# Reshaping a minibinder against a Lactococcus Spx/MgsR protein

The target was an Spx/MgsR family RNA polymerase-binding regulatory protein from Lactococcus: MIKVFVKPGSGSCRSAIKWFKKLDIPFQLIQLKDLSKEDLIHILSLTDQGVNQLITQNRGNSSAKGYQVRKHMDESASFDDLLELIRAHPETIKAPIITDEHKLLIGYNDEEIRTFIPRIKRDLQWQQFLH

The starting design was a 92-residue minibinder: MSYEEELLEKIREYVRKAIKEAYASGKLKGNMSRQEKFNVLKAYVMVRVFKRFKREIRRAENPEEFEEKVKREVRKIAYGVLYGSELEEILQ

Structure prediction before any mutation:
């Protein structure tokens, strides 16, 4: 089951939702404020980049909250502490986060999001293209 | 239990043993960040797991898919050690 984790006020989140709906690909929409411990552990298990990959990297006016989240994730925060910070301050987290059982995509990307197209749907598109 | 379920349990046990060895050998320095500890721990464990269980993994129904499942389990256990309570259980 494809899961799309989103936050309010994100154009990239709206683009991802629109893309899956346009292609009639089923997905579960989850607000980052409702992120479960199991979902967080799964997201982290899909990447070698670690917890820091999830944190927004705003070069301009980085929020003090984003800095605190990075500090906690890097020093001594437990999973429960991380979940509380993410749920309370989803603006510090990169979004959308898109998963299935095997794949992770952070952010909206026109090319990488295509890896979530089911094989049957992809094969039919190739057949039509080759004719 | 299926072959893959039984194998995965053996791999989990070996992963915990390899983590204990990594701590005992001093590879995880006190001044390292959590990210640095994760990178070292994951690399140490993955090399040993895939060397030890190479033949068994190749016998899985879909070896490439099972290999990715093993990688996810290594990452989960490593995160459980670094951000959870699993380290105390491993070091007993």
């Amino acid at each position: 089951m494809i899961k799309v984790f989103v936050k309010p006020g994100s154009g990239s989140c709206r683009s991802a939702i629109k893309w899956f709906k346009k292609l009639d690909i089923p997905f579960q929409l989850i607000q980052l404020k409702d992120l479960s411990k199991e979902d967080l552990i799964h997201i982290l298990s899909l990447t070698d980049q670690g917890v820091n990959q999830l944190i927004t990297q705003n070069r301009g006016n980085s929020s003090a909250k984003g800095y605190q989240v990075r500090k906690h994730m890097d020093e001594s925060a437990s999973f429960d502490d991380l979940l509380e910070l993410i749920r309370a301050h989803p603006e510090t987290i990169k979004a959308p986060i898109i998963t299935d059982e095997h794949k992770l995509l952070i952010g909206y990307n026109d090319e990488e999001i295509r890896t979530f197209i089911p094989r049957i749907k992809r094969d039919l598109q190739w057949q039509q293209f080759l004719h | 239990m299926s072959y893959e379920e039984e194998l995965l349990e053996k791999i989990r046990e070996y992963v915990r043993k390899a983590i204990k060895e990594a701590y005992a050998s001093g590879k995880l320095k006190g001044n390292m960040s959590r990210q640095e500890k994760f990178n070292v721990l994951k690399a140490y464990v993955m090399v040993r797991v895939f060397k030890r269980f190479k033949r068994e993994i190749r016998r899985a129904e879909n070896p490439e898919e099972f290999e990715e499942k093993v990688k996810r389990e290594v990452r989960k256990i490593a995160y459980g050690v670094l951000y959870g309570s699993e380290l105390e259980e491993i070091l007993q």

The site joined two stretches of the target. One ran from helical I41, L44 and S45, through a loop carrying acidic D48, to V51 and N52. The other ran from D74, through a short loop, to hydrophobic F79 and L82. The binder approached with its second and third helices.

Nothing was measured in a lab: the structures and the effect of every substitution were all computed. Each variant was built on the running best and compared with it, and all substitutions were in the binder.

## 1. R34N and Y79K

We began with R34N and Y79K together, and the result was a large predicted loss. In helix 2, R34 had rested against target D74 and S76, with a hydrogen bond between its backbone and that of D74. In helix 3, Y79 had covered target L44 and F79. The variant could not be placed reliably. Putting a charge against hydrophobic residues is often costly, but either substitution could have been responsible.

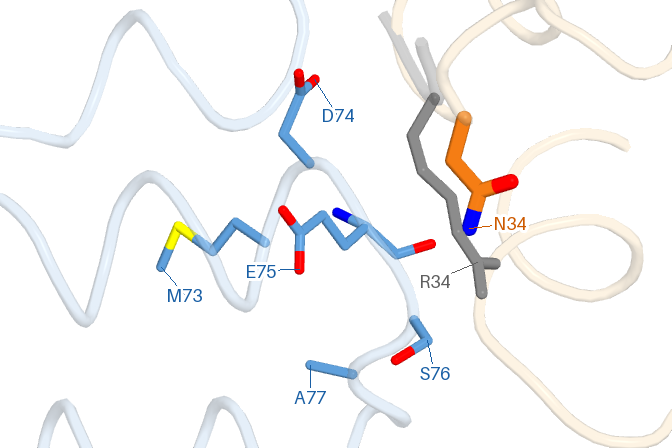
R34N laid onto the earlier pose near target D74 and S76, with the old side chain gray, the new one orange and target residues blue. The close-ups each come from a single predicted structure, whose polar contacts are dashed; only those that persist from model to model count as bonds in the text.

## 2. R34H and R75Q

R34H with R75Q was computed to be strongly unfavorable, and the binder's position became uncertain. R75, in helix 3, had formed a salt bridge with target D48, hydrogen-bonded to the S45 backbone and lain along S45 and T47. Neutral glutamine cannot make that salt bridge, although the histidine beside target D74 may also have contributed.

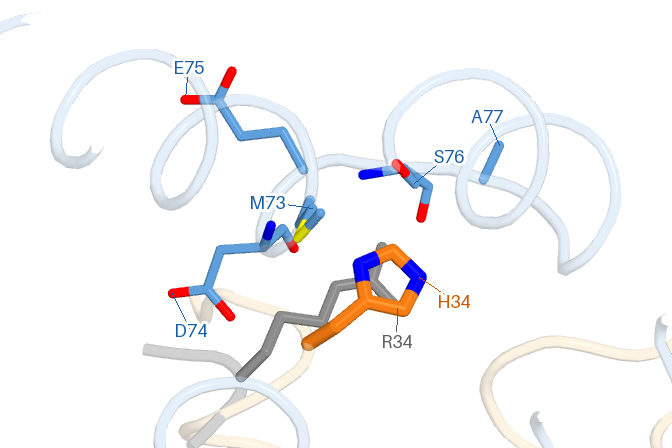
R34H beside target D74, E75 and S76.

## 3. S33Y

S33Y gave a predicted loss. This loop serine had only grazed target D74. Tyrosine found no lasting contact, and the neighboring binder residue, R34, stopped packing against D74. The bulky ring may have disturbed the approach to helix 2 while offering nothing in return.

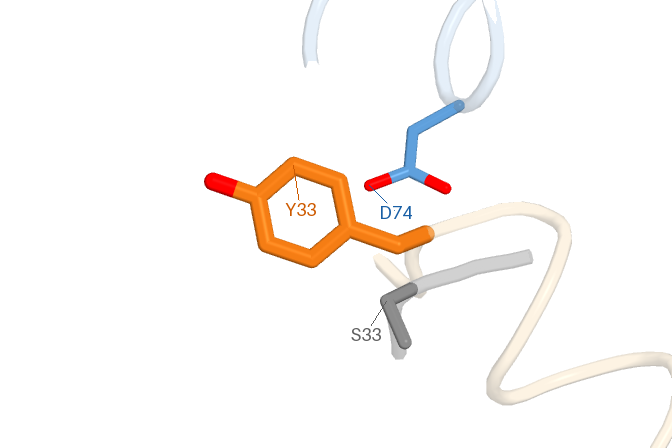
S33Y near target D74.

## 4. K76H

With K76H came a large predicted loss. From helix 3, the lysine had lain against target I41 and S45; with histidine, no dependable arrangement of the complex emerged. Perhaps a rigid, polar ring was a poor stand-in for lysine's flexible hydrocarbon stem.

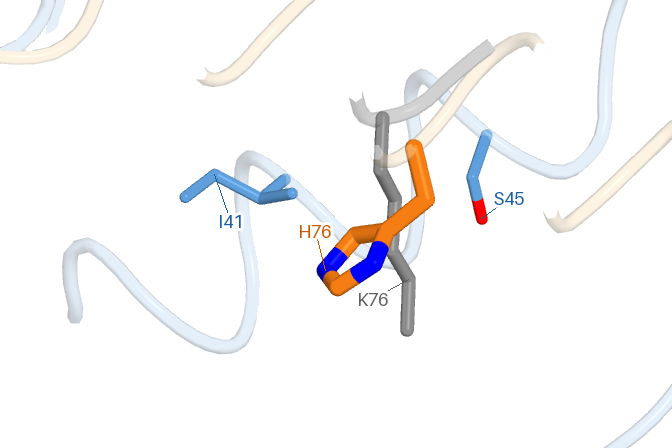
K76H beside target I41 and S45.

## 5. Q35L and Y83A

The pair Q35L and Y83A was computed to be highly unfavorable. Q35, in helix 2, had made hydrogen bonds to the target's Q49 backbone and to D74. Y83, in helix 3, had nestled against target V51, F79 and L82. Leucine removed a polar side chain and alanine removed a broad ring, leaving the docking unresolved. Their separate costs were unknown.

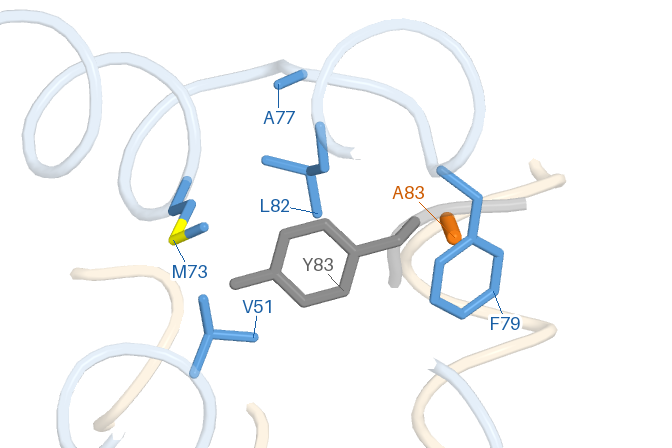
Y83A laid onto the earlier pose near target V51, F79 and L82.

## 6. K42E

K42E produced a large predicted loss. K42 had reached from helix 2 to touch target D48 and form a salt bridge with it. Glutamate would set one negative charge against another, a plausible reason why the binder no longer found a clear position.

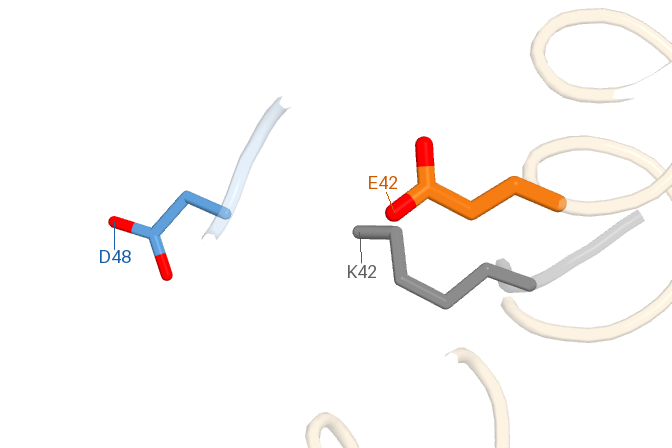
K42E next to target D48.

## 7. R75K and K76R

Exchanging two basic neighbors, R75K and K76R, was computed to be unfavorable. K75 kept the salt bridge to target D48 and the S45 contacts, but no longer lay against T47. R76 merely brushed target I41, where lysine had covered I41 and S45. Preserving charge thus seemed insufficient, with side-chain shape mattering at one or both positions.

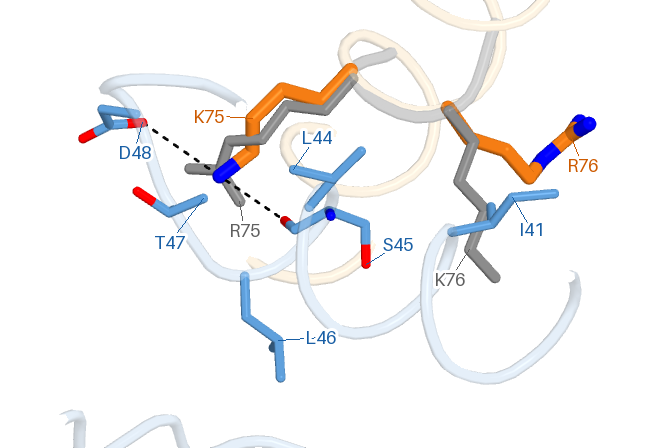
R75K and K76R along target I41, S45, T47 and D48.

## 8. R75E

R75E alone brought a large predicted loss, with no trustworthy model of the complex. It replaced a salt-bridge partner of target D48 with a like charge, and removed the group suited to donating a hydrogen bond to the S45 backbone. As with K42E, an acid seemed unwelcome near D48.

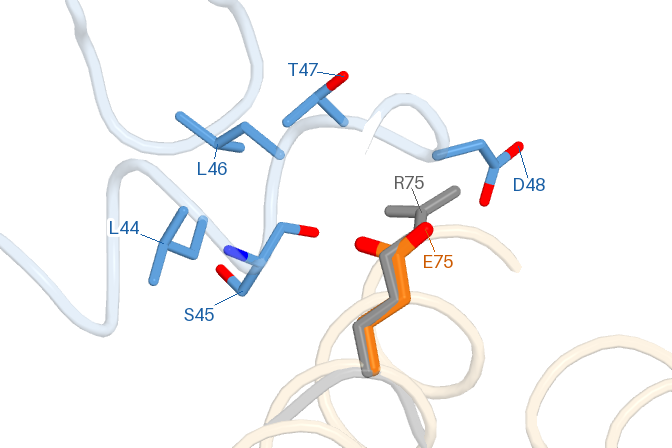
R75E laid onto the earlier pose beside target S45, T47 and D48.

## 9. K42V

K42V, too, was computed to be strongly unfavorable, and the binding geometry was left in doubt. Valine could neither reach as far as lysine nor pair with the charge of target D48. Since even a neutral replacement was costly, position 42 appeared to need a long, positive side chain, beyond simply avoiding repulsion.

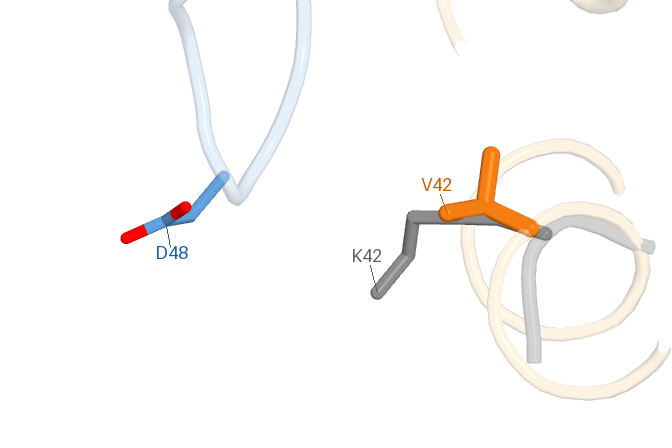
K42V near target D48.

## 10. G84W

For G84W, the outcome was a predicted loss. The loop glycine had skimmed target F79, whereas tryptophan spread across K37, I41 and F79. Meanwhile, binder Y83 lost its contact with target L82. The added ring may have gained its surface at the expense of a better-seated neighbor.

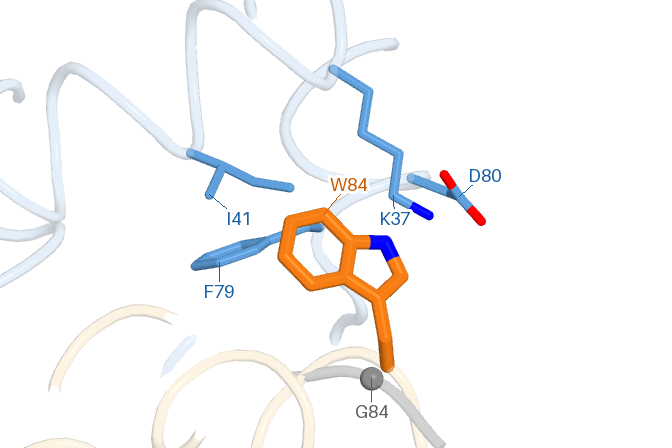
G84W among target K37, I41, F79 and D80.

## 11. R34Q

R34Q delivered a predicted gain and became the running best. Glutamine stayed against target D74, and a hydrogen bond to the S76 backbone replaced the earlier backbone link to D74. Its amide may have suited the edge of this loop better than the longer arginine. Asparagine and histidine had only been tried here alongside other substitutions, so their own merits remained open.

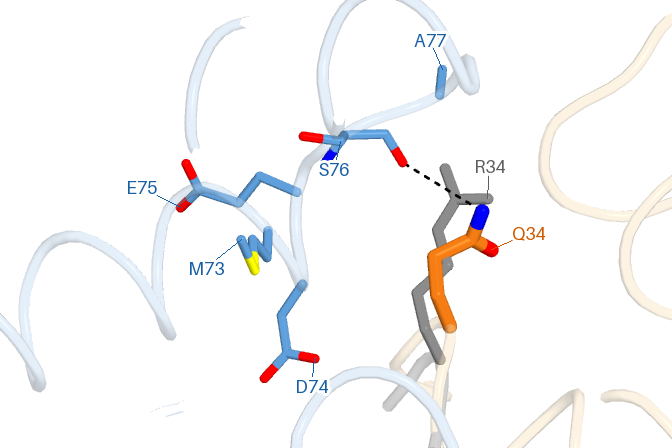
R34Q beside target D74, S76 and A77.

## 12. F38L

On that new background, F38L was computed to be very unfavorable. F38, in helix 2, had made only glancing contact with target T47, D48 and G50, yet the leucine variant lacked a convincing placement. Those light contacts did not explain so large an effect. The ring may have helped support the binder's own structure.

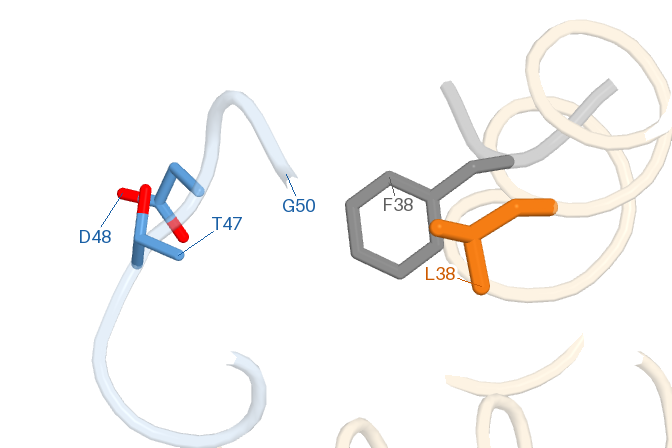
F38L facing target T47, D48 and G50.

## 13. Y79L

Y79L was computed to be favorable, and it joined R34Q in the running best. Leucine touched the same target residues as tyrosine, L44 and F79, while binder F38 now settled against target G50. A smaller, aliphatic side chain may have let the surfaces fit more closely while still covering the hydrophobic patch.

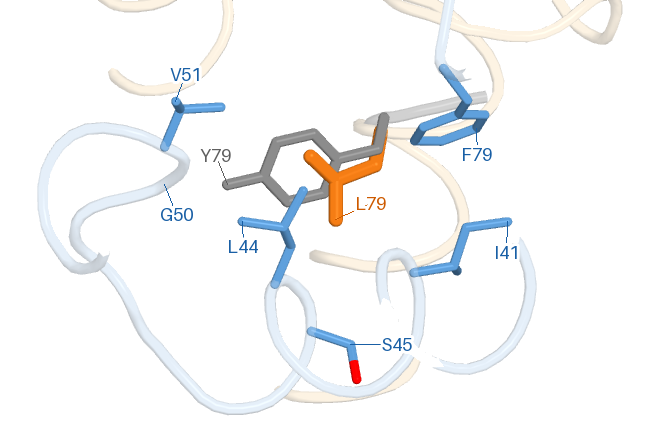
Y79L against target L44, V51 and F79.

## 14. L79F

Restoring a ring with L79F caused a large predicted loss. The phenylalanine met target L44, G50 and F79. Binder R75 gained a hydrogen bond to the target's T47 backbone, and binder Y83 reached target S76. However, binder Q35 lost its bond to the target's V51 backbone, and binder K42 no longer packed against D48. Both rings tried here fared worse than leucine, suggesting that shape mattered more than tyrosine's hydroxyl.

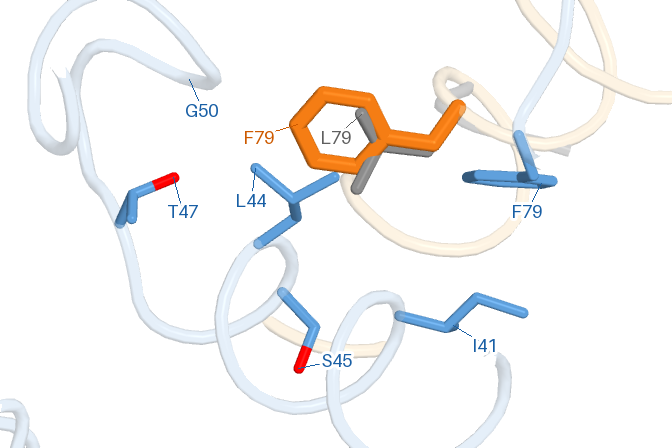
Binder L79F among target L44, G50 and F79.

## 15. Q35N

Q35N left the prediction essentially unchanged and was not kept. The shorter amide preserved hydrogen bonds to the backbone of target Q49 and V51, and also touched N52. Binder F38, R75 and L79 picked up contacts with target Q49, T47 and S45, respectively, while binder K42 still gave up its packing against D48. These shifts may have offset one another.

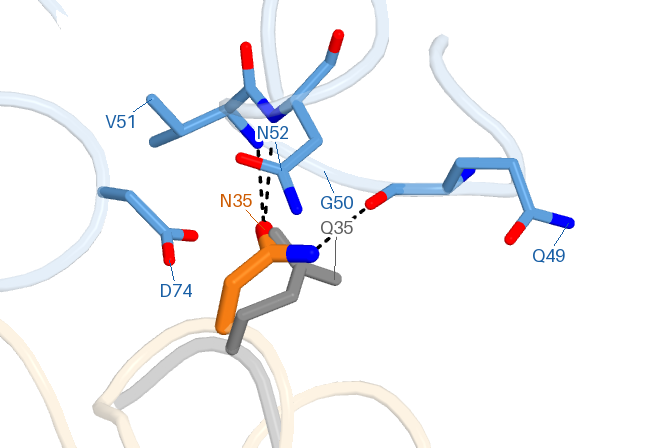
Q35N beside target Q49, V51 and N52.

## 16. Q35N and K76L

Combining Q35N with K76L yielded a predicted gain, and both entered the running best. N35 hydrogen-bonded to the backbone of target Q49, V51 and N52, while L76 lay against target S45, as lysine had. Binder F38 and N39 engaged target Q49, with N39 bonding to its backbone. Packing was lost between binder K42 and target D48, and between binder R72 and target L46.

Because Q35N alone had been neutral, the gain pointed to K76L, possibly in concert with N35. Leucine may have supplied the hydrocarbon surface of lysine in a compact, helix-friendly form, which histidine and arginine could not.

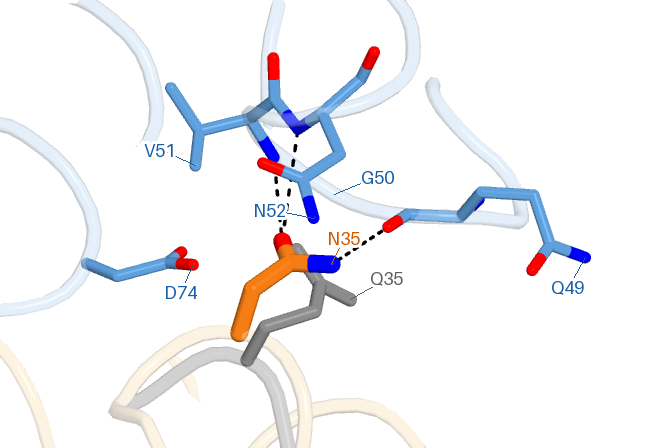
Q35N in the double variant, alongside target Q49, G50, V51 and N52.

## 17. G84S

G84S made no appreciable difference to the prediction and was set aside. Like glycine, serine only brushed target F79. Elsewhere, binder S33 hydrogen-bonded to target D74, and binder S33 and Q34 touched target E75, without evident benefit. Position 84 seemed to tolerate a small side chain more readily than tryptophan.

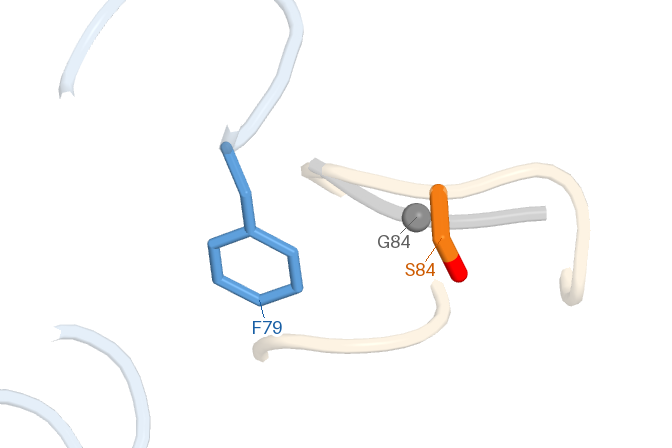
G84S near target F79.

## 18. L82Y

L82Y was computed to be heavily unfavorable. At this helix 3 position, leucine and tyrosine alike made only faint contact with target A77. The differences lay elsewhere: binder N35 lost its contacts with target N52 and gained a backbone link to D74, while binder F38 lost target Q49. The larger ring may have altered the packing between the binder's helices and shifted helix 2.

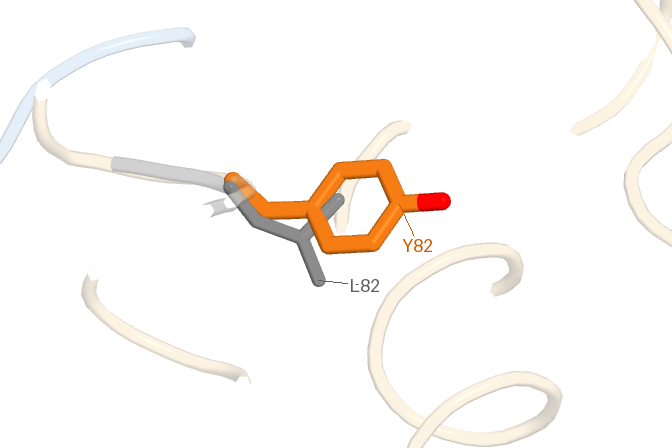
L82Y, with no target residue close enough to be drawn.

## What the predictions favored

The overall best was variant 16, carrying R34Q, Q35N, K76L and Y79L. It showed a large predicted gain over the start and a confidently modelled interface.

Its sequence was: MSYEEELLEKIREYVRKAIKEAYASGKLKGNMSQNEKFNVLKAYVMVRVFKRFKREIRRAENPEEFEEKVKREVRLIALGVLYGSELEEILQ

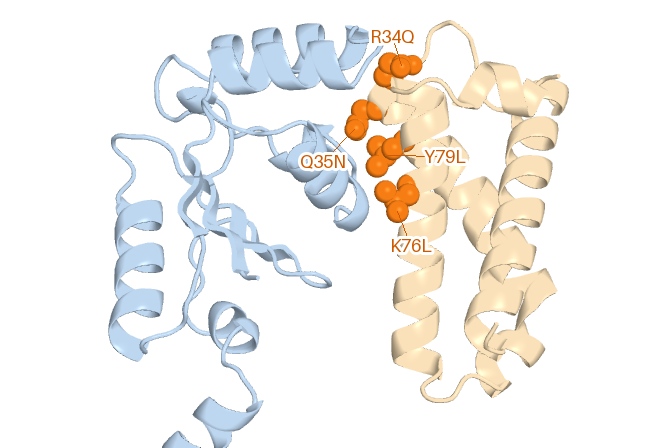
The final complex, with the target pale blue, the binder pale orange and the side chains that differ from the start as orange spheres.

Around target D48, the predictions favored positive side chains at binder positions 42 and 75. In the final model, R75 held the salt bridge and bonded to the S45 and T47 backbone, while K42 bonded to the D48 backbone. Nearby, binder R72 hydrogen-bonded to target H42 and S45.

Along target Q49 to N52, the favored design used amides at binder positions 35 and 39 to bond to the backbone, with F38 resting on Q49 and G50. Glutamine was preferred to arginine at 34, although it was not among the final model's main contacts. Against target L44, S45 and F79, the predictions favored leucines at binder positions 76 and 79, with Y83 extending the cover over target S78, F79 and L82.

They disfavored acids near target D48, valine at binder position 42, leucine at 38, rings at 76 or 79, and bulky aromatics at the peripheral positions 33, 82 and 84. The best computed fit came from opposite charges facing the target's acid, amides along its exposed backbone and compact leucines beside its hydrophobic patch.